User: The target is a bacterial Bro-N domain-containing protein: MNEQQPFEAIKNRDEAGREYWSARALAKLLEYSEYRHFNPVIIKATEACANSGHAISDHFEEILAMVQIGSGAQRELKDIKLSRYACYLVVQNGDPSKPVIAAGQTYFALQTRRQGFLLRRKVFSS
The starting minibinder is: FSEELKKAIEEARGDPDLASGLATVAYIEYVKAGGKDKELLERARDLIMNGVTEETKEAAVEVAIEIYELLNQ

Structure prediction before any mutation:
């Protein structure tokens, strides 16, 4: 049984300790052969974020990233830091025929903290 | 434009994947800023959603430049 989650393996943290995922790294994990085919999914996720009343700026942040475009050549290109919620929205708008989409939905949803179950928080020392 | 943006623009002119990425980021930044030019937004969105190709990569770069010019005001 593999305990390592591939989505966890590409997680990053910023200077404040906030989790984020590179959109380009996530696209590769979700089996998009070309990143430009993932960009429509990102657009739909930003629309879903805004329509849900959440600020896009809290969940999607552009960055520059170096990418290899041939043997030994690298280019700077725009990438996007995705929050956990943004990643959840991305996988909800991804190709539902891909099994990895279902795995991503589970991974990103399971890290949502459950605030309603005080007993699960171990309110008290034992 | 910053030096990083100028470099990203020039690299994107030759590569539909880079052009698509640049247009996508520009689109998101414009939406974040409350951008009001609906035709510009629709043109950017359509280029991205239809898939940027060798034939449309320059158009994707140009829409990104238009957006960044507005954001730089």
């Amino acid at each position: 049984m593999n305990e390592q989650q591939p989505f966890e393996a590409i997680k990053n943290r910023d200077e404040a300790g906030r989790e984020y995922w590179s959109a380009r790294a996530l696209a590769k994990l979700l089996e998009y052969s070309e990143y430009r085919h993932f960009n429509p999914v990102i657009i739909k996720a930003t629309e879903a974020c805004a329509n849900s009343g959440h600020a896009i700026s809290d969940h999607f942040e552009e960055i520059l990233a170096m990418v290899q475009i041939g043997s030994g050549a690298q280019r700077e290109l725009k990438d996007i830091k995705l929050s956990r919620y943004a990643c959840y929205l991305v996988v909800q708008n991804g190709d539902p025929s891909k099994p990895v989409i279902a795995a991503g939905q589970t991974y990103f949803a399971l890290q949502t903290r459950r605030q309603g179950f005080l007993l699960r928080r171990k309110v008290f020392s034992s | 434009f910053s030096e990083e943006l100028k470099k990203a623009i020039e690299e994107a002119r030759g590569d539909p994947d880079l052009a698509s990425g640049l247009a996508t980021v520009a689109y998101i930044e414009y939406v974040k800023a409350g951008g009001k030019d609906k035709e510009l937004l629709e043109r950017a969105r359509d280029l991205i959603m239809n898939g940027v190709t060798e034939e449309t990569k320059e158009a994707a770069v140009e829409v990104a430049i238009e957006i960044y010019e507005l954001l730089n005001q």
How does it sit?

Advisor: The binder's second helix runs across target Asn39, Ile43, Thr46, Glu62 and Ile80. Its third helix meets target Pro40, Ile43 and Glu47, and its first lies by target Arg75 and Glu76. All structures and binding effects here come from computation, not experiment.

User: The first round changes binder glutamate 11 to lysine and methionine 49 to glutamine. What happens?

Advisor: Glu11 rests against target Arg75 and hydrogen-bonds to the Glu76 backbone, while Met49 covers target Pro40, Ile43 and Lys44. With the mutations, predicted affinity is much lower. Lys11 only grazes target Gln74, and Gln49 hardly reaches Pro40 and Lys44. Repulsion from Arg75 and lost nonpolar packing could both contribute.

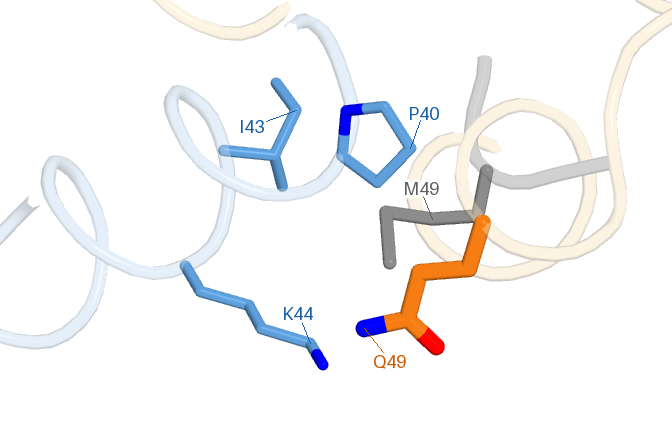
Methionine 49 to glutamine beside target Pro40, Ile43 and Lys44, with the old side chain gray, the new one orange and target residues blue. In every panel, a dashed line is a polar contact in that particular model; the text goes by what most predictions agree on, which may be fewer bonds.

User: What about isoleucine 28 to tryptophan with arginine 45 to histidine?

Advisor: Ile28 sits on target Thr46, and Arg45 forms a salt bridge with target Glu47. Predicted affinity is far lower, and no reliable pose emerges. Tryptophan may be too bulky, and histidine is shorter than arginine and mostly uncharged.

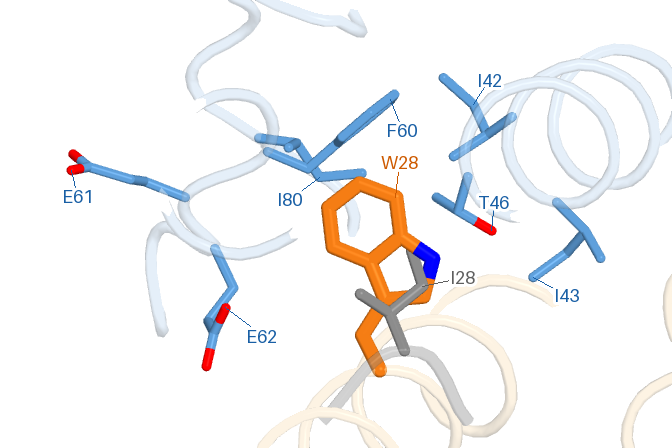
Isoleucine 28 to tryptophan, near target Ile42, Thr46 and Phe60.

User: And glutamate 11 to lysine with threonine 24 to histidine?

Advisor: Glu11 meets target Arg75 and Glu76, and Thr24 lies against target Asn39. This pair gives much lower predicted affinity. The binder cannot be placed with confidence, so contacts offer no explanation, and histidine's effect cannot be separated from lysine's.

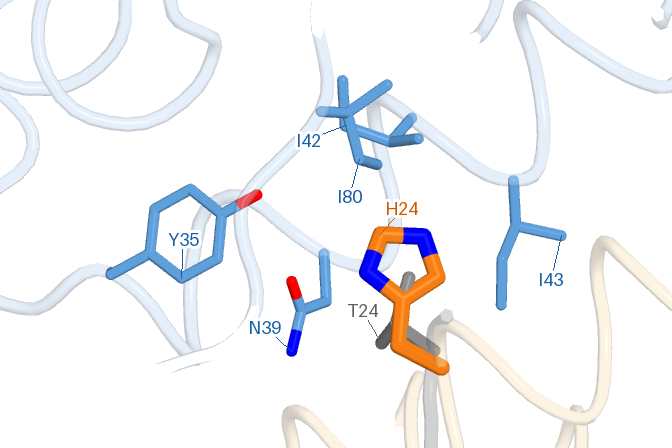
Threonine 24 to histidine, near target Tyr35, Asn39 and Ile42.

User: Valine 25 to aspartate and lysine 32 to valine?

Advisor: Val25 touches target Glu62, Lys78 and Ile80. Lys32 lies along target Ile56 and Ser57, hydrogen-bonds to the Phe60 backbone and pairs with Glu62. Predicted affinity is far lower, with no dependable pose. Adding an acid and removing a base beside Glu62 plausibly creates repulsion.

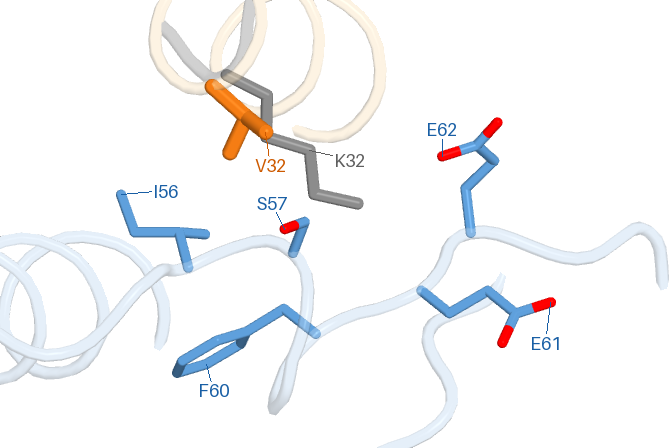
Lysine 32 to valine, laid onto the starting pose beside target Ile56, Phe60 and Glu62.

User: Serine 20 to alanine and valine 31 to leucine?

Advisor: Ser20 touches target Arg36 and hydrogen-bonds to Asn39, while Val31 just brushes target Ile56. Predicted affinity is higher, so this becomes the parent for further mutations. Leu31 now rests on Ile56, and binder Tyr27 gains a hydrogen bond to target Glu47. These gains may outweigh Ala20's fainter contacts and a lost hydrogen bond from binder Val52 to Arg36.

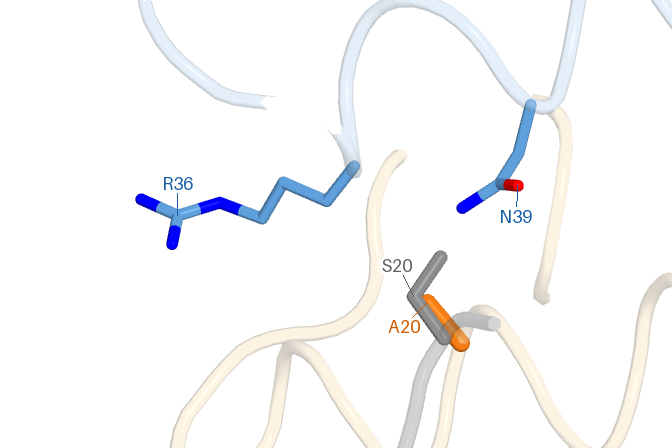
Serine 20 to alanine, beside target Arg36 and Asn39.

User: How about glycine 21 to serine and valine 25 to leucine?

Advisor: In the parent, Gly21 grazes target Asn39, and Val25 contacts target Glu62 and Ile80. The variant has higher predicted affinity, and both mutations carry forward. Leu25 keeps those contacts and adds target Lys78, while Ser21 only skims target Arg24, Asn39 and Lys78. Leucine probably fills the space better, though neither change is tested alone.

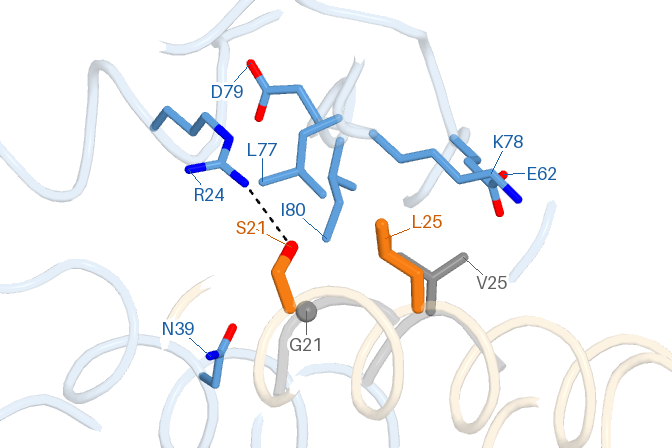
Valine 25 to leucine and glycine 21 to serine, among target Asn39, Glu62, Lys78 and Ile80.

User: Aspartate 15 to lysine and isoleucine 48 to methionine?

Advisor: Asp15, in a loop, has no steady partner, while Ile48 sits on target Asn39 and Ile43. Predicted affinity is much lower. Lys15 finds no partner either, and Met48 keeps only Ile43. Losing Asn39 may matter, but the contacts hardly explain so large a drop.

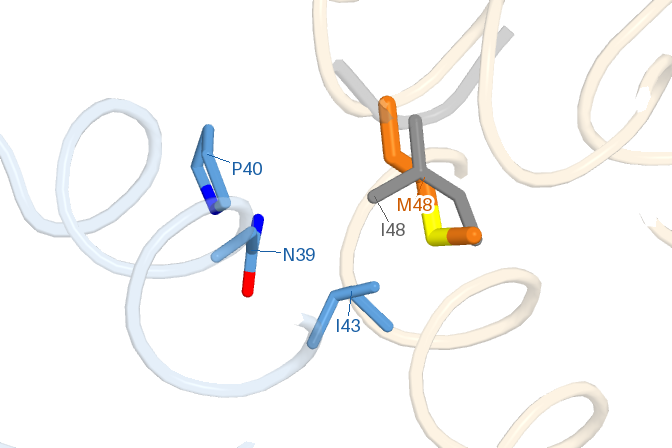
Isoleucine 48 to methionine, by target Asn39, Pro40 and Ile43.

User: Glutamate 11 to aspartate and arginine 45 to tyrosine?

Advisor: Both form salt bridges in the parent, Glu11 with target Arg75 and Arg45 with target Glu47. The result is far lower predicted affinity. Both bridges vanish, and Tyr45 leans on target Ile43 instead. Aspartate seems too short to reach, and tyrosine lacks the charge.

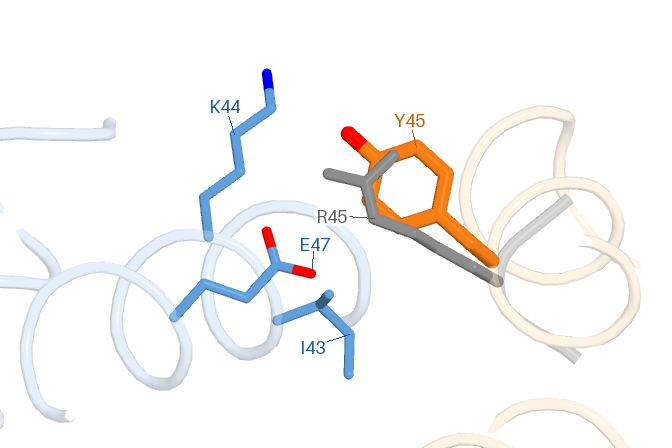
Arginine 45 to tyrosine, near target Ile43, Lys44 and Glu47.

User: What of tyrosine 27 to phenylalanine with leucine 31 to isoleucine?

Advisor: Tyr27 covers target Ile43 and hydrogen-bonds to Glu47, and Leu31 touches target Ile56. Predicted affinity comes out much lower. Both replacements keep those neighbors, but Phe27 cannot make the hydrogen bond. The missing hydroxyl is a likely cause, although isoleucine may also suit the helix less well.

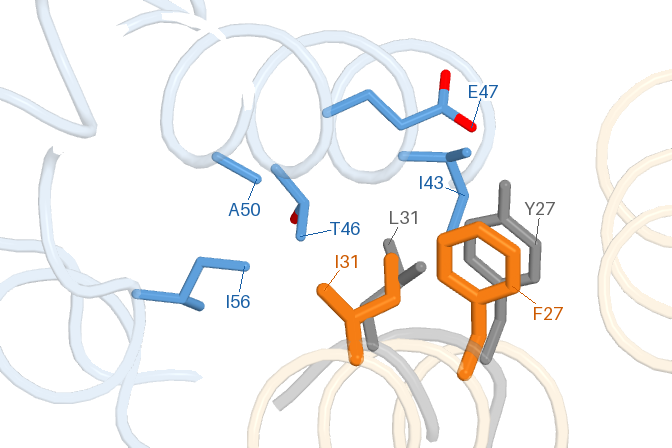
Tyrosine 27 to phenylalanine and leucine 31 to isoleucine, by target Ile43, Glu47 and Ile56.

User: Alanine 20 to serine and methionine 49 to isoleucine?

Advisor: Ala20 brushes target Arg36 and Asn39, and Met49 rests on target Pro40 and Lys44. Predicted affinity is about the same, so the parent stays. Ile49 keeps both contacts. Ser20 gains a hydrogen bond to Asn39 as binder Thr24 loses one, perhaps an even trade.

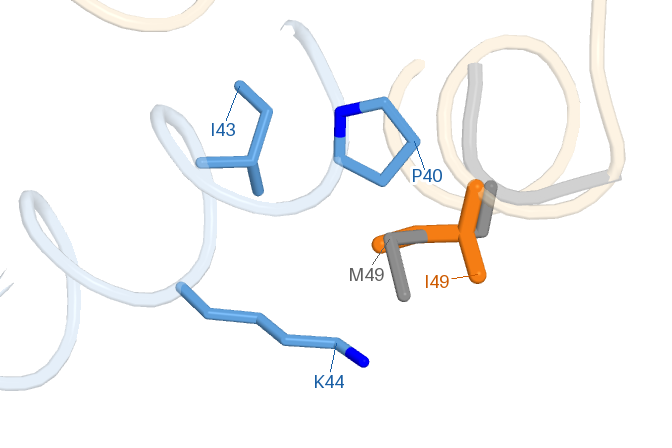
Methionine 49 to isoleucine, beside target Pro40, Ile43 and Lys44.

User: Alanine 8 to aspartate and methionine 49 to leucine?

Advisor: Ala8, on the first helix, makes no lasting contact, while Met49 touches target Pro40 and Lys44. Here predicted affinity is higher, making this the new parent. Asp8 forms a salt bridge with target Lys78, and Leu49 lies on target Pro40 and Ile43. The added charge pair may be the main gain, but the round does not isolate it.

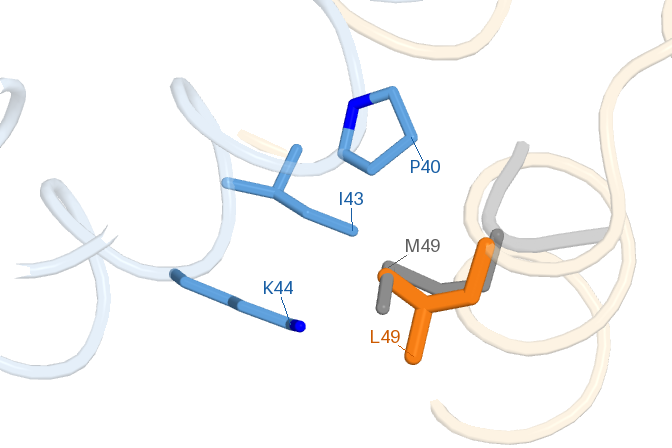
Methionine 49 to leucine, beside target Pro40, Ile43 and Lys44.

User: Leucine 18 to glycine and leucine 25 to lysine?

Advisor: Leu18 grazes target Arg75, and Leu25 nestles among target Glu62, Lys78 and Ile80. Predicted affinity is far lower. Gly18 has no steady contact, and Lys25 bridges to Glu62 but loses the other two. Binder Lys32 also loses its bond to target Phe60. The bridge probably cannot replace that packing, and glycine may loosen the helix.

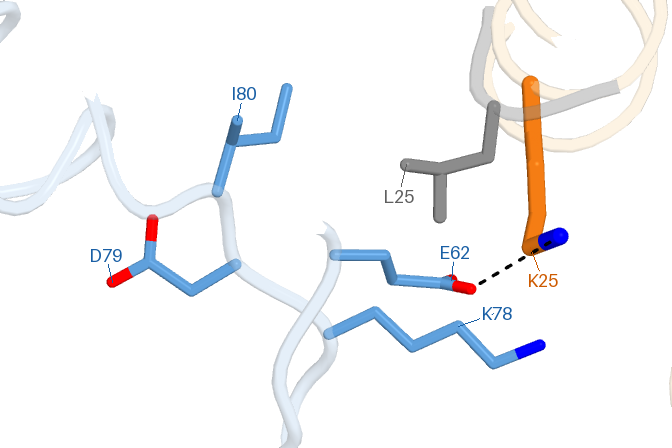
Leucine 25 to lysine, among target Glu62, Lys78 and Ile80.

User: Tyrosine 27 to threonine and isoleucine 28 to leucine?

Advisor: Tyr27 contacts target Ile43 and hydrogen-bonds to Glu47, while Ile28 sits on target Thr46. Much lower predicted affinity follows. Thr27 keeps Ile43 and Leu28 keeps Thr46, but the pose shifts, and both Thr27 and binder Arg45 are left without Glu47. Losing that anchor is a plausible cause.

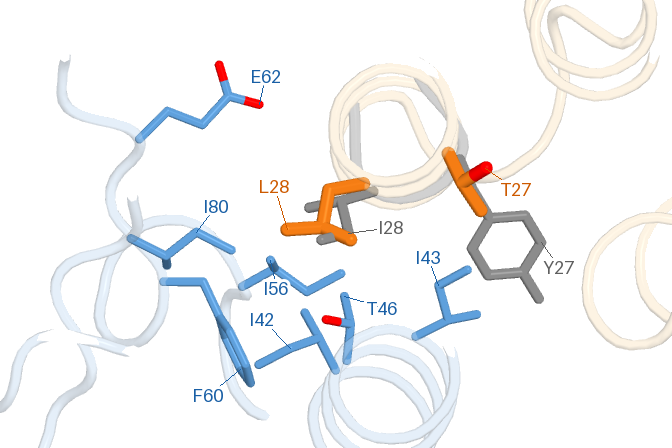
Tyrosine 27 to threonine and isoleucine 28 to leucine, near target Ile42, Ile43 and Thr46.

User: And leucine 41 to isoleucine with leucine 49 to methionine?

Advisor: Leu41 has no regular target partner, and Leu49 touches target Pro40 and Ile43. Predicted affinity is essentially unchanged, and the parent is kept. Ile41 stays off the interface, while Met49 retains both contacts and adds target Lys44. Position 49 appears to accept several nonpolar side chains.

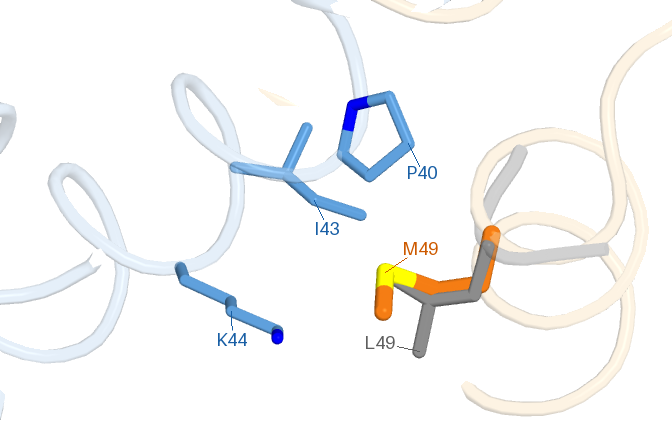
Leucine 49 to methionine, beside target Pro40, Ile43 and Lys44.

User: Aspartate 8 to glutamate and leucine 25 to tyrosine?

Advisor: Asp8 pairs with target Lys78, and Leu25 meets target Glu62, Lys78 and Ile80. Predicted affinity is much lower. Yet Glu8 keeps the bridge, and Tyr25 keeps the packing while adding hydrogen bonds to the target backbone at Ile63 and Asp79. The contacts do not explain this, though the ring might be a strained fit.

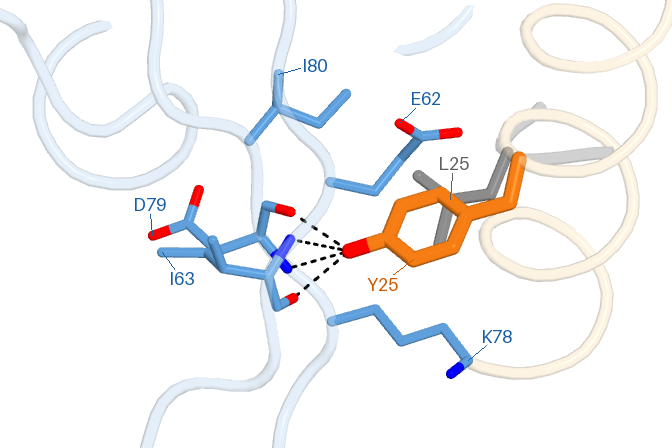
Leucine 25 to tyrosine, among target Glu62, Ile63, Lys78, Asp79 and Ile80.

User: Aspartate 8 to glutamine and isoleucine 48 to phenylalanine?

Advisor: Asp8 bridges to target Lys78, and Ile48 rests on target Asn39 and Ile43. This round gives lower predicted affinity. Gln8 merely brushes Lys78, and Phe48 keeps only Ile43. Either loss could be responsible, perhaps cushioned by new contacts from binder Ala20 to target Arg36 and Asn39.

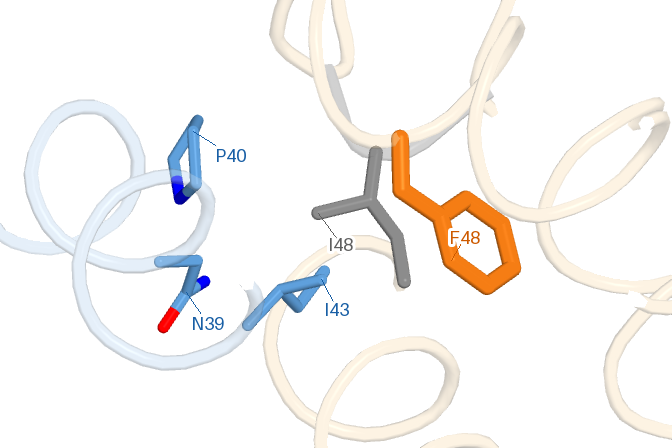
Isoleucine 48 to phenylalanine, by target Asn39, Pro40 and Ile43.

User: Leucine 25 to glutamine and lysine 32 to tryptophan?

Advisor: Leu25 sits among target Glu62, Lys78 and Ile80, while Lys32 touches target Ile56 and Ser57 and bonds to the Phe60 backbone. Predicted affinity is far lower, and the pose is too uncertain to read. A polar group at 25 and a bulky ring at 32 may each disrupt the fit.

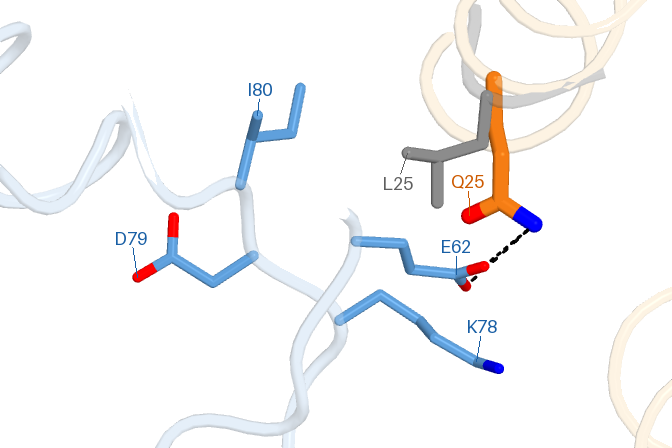
Leucine 25 to glutamine, among target Glu62, Lys78 and Ile80.

User: Which design is best overall, and what does this target want?

Advisor: The best comes from round eleven: FSEELKKDIEEARGDPDLAASLATLAYIEYLKAGGKDKELLERARDLILNGVTEETKEAAVEVAIEIYELLNQ
It carries Asp8, Ala20, Ser21, Leu25, Leu31 and Leu49, and its predicted affinity is far higher than the starting design's, with a confidently modelled interface.

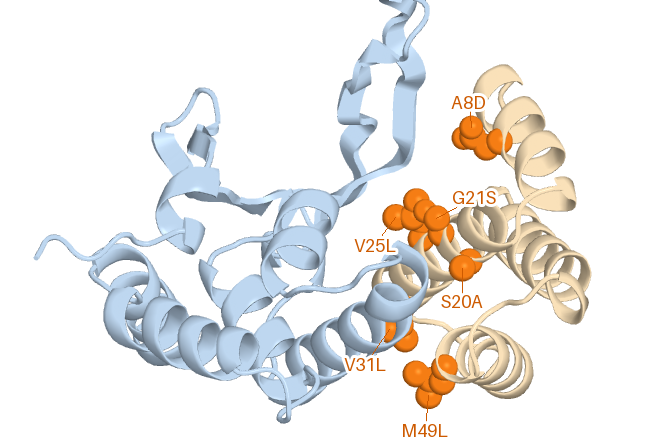
The final complex, with the target pale blue, the binder pale orange and side chains that differ from the start as orange spheres.

Mutations come in pairs, so preferences at single positions are inferences. The predictions favor medium-sized nonpolar side chains in the middle of the interface: binder Leu25 against target Glu62, Lys78 and Ile80, binder Ile28 on target Thr46, and binder Ile48 on target Asn39 and Ile43. Leucine, methionine or isoleucine at binder position 49 can cover target Pro40.

Around these, they favor matched polar partners: binder Asp8 and Glu11 for target Lys78 and Arg75, binder Tyr27 and Arg45 for target Glu47, and binder Lys32 for the target's Phe60 backbone. They disfavor designs that break those links, put charged, polar or aromatic residues at 25, replace the isoleucines at 28 or 48, or put glutamine at 49.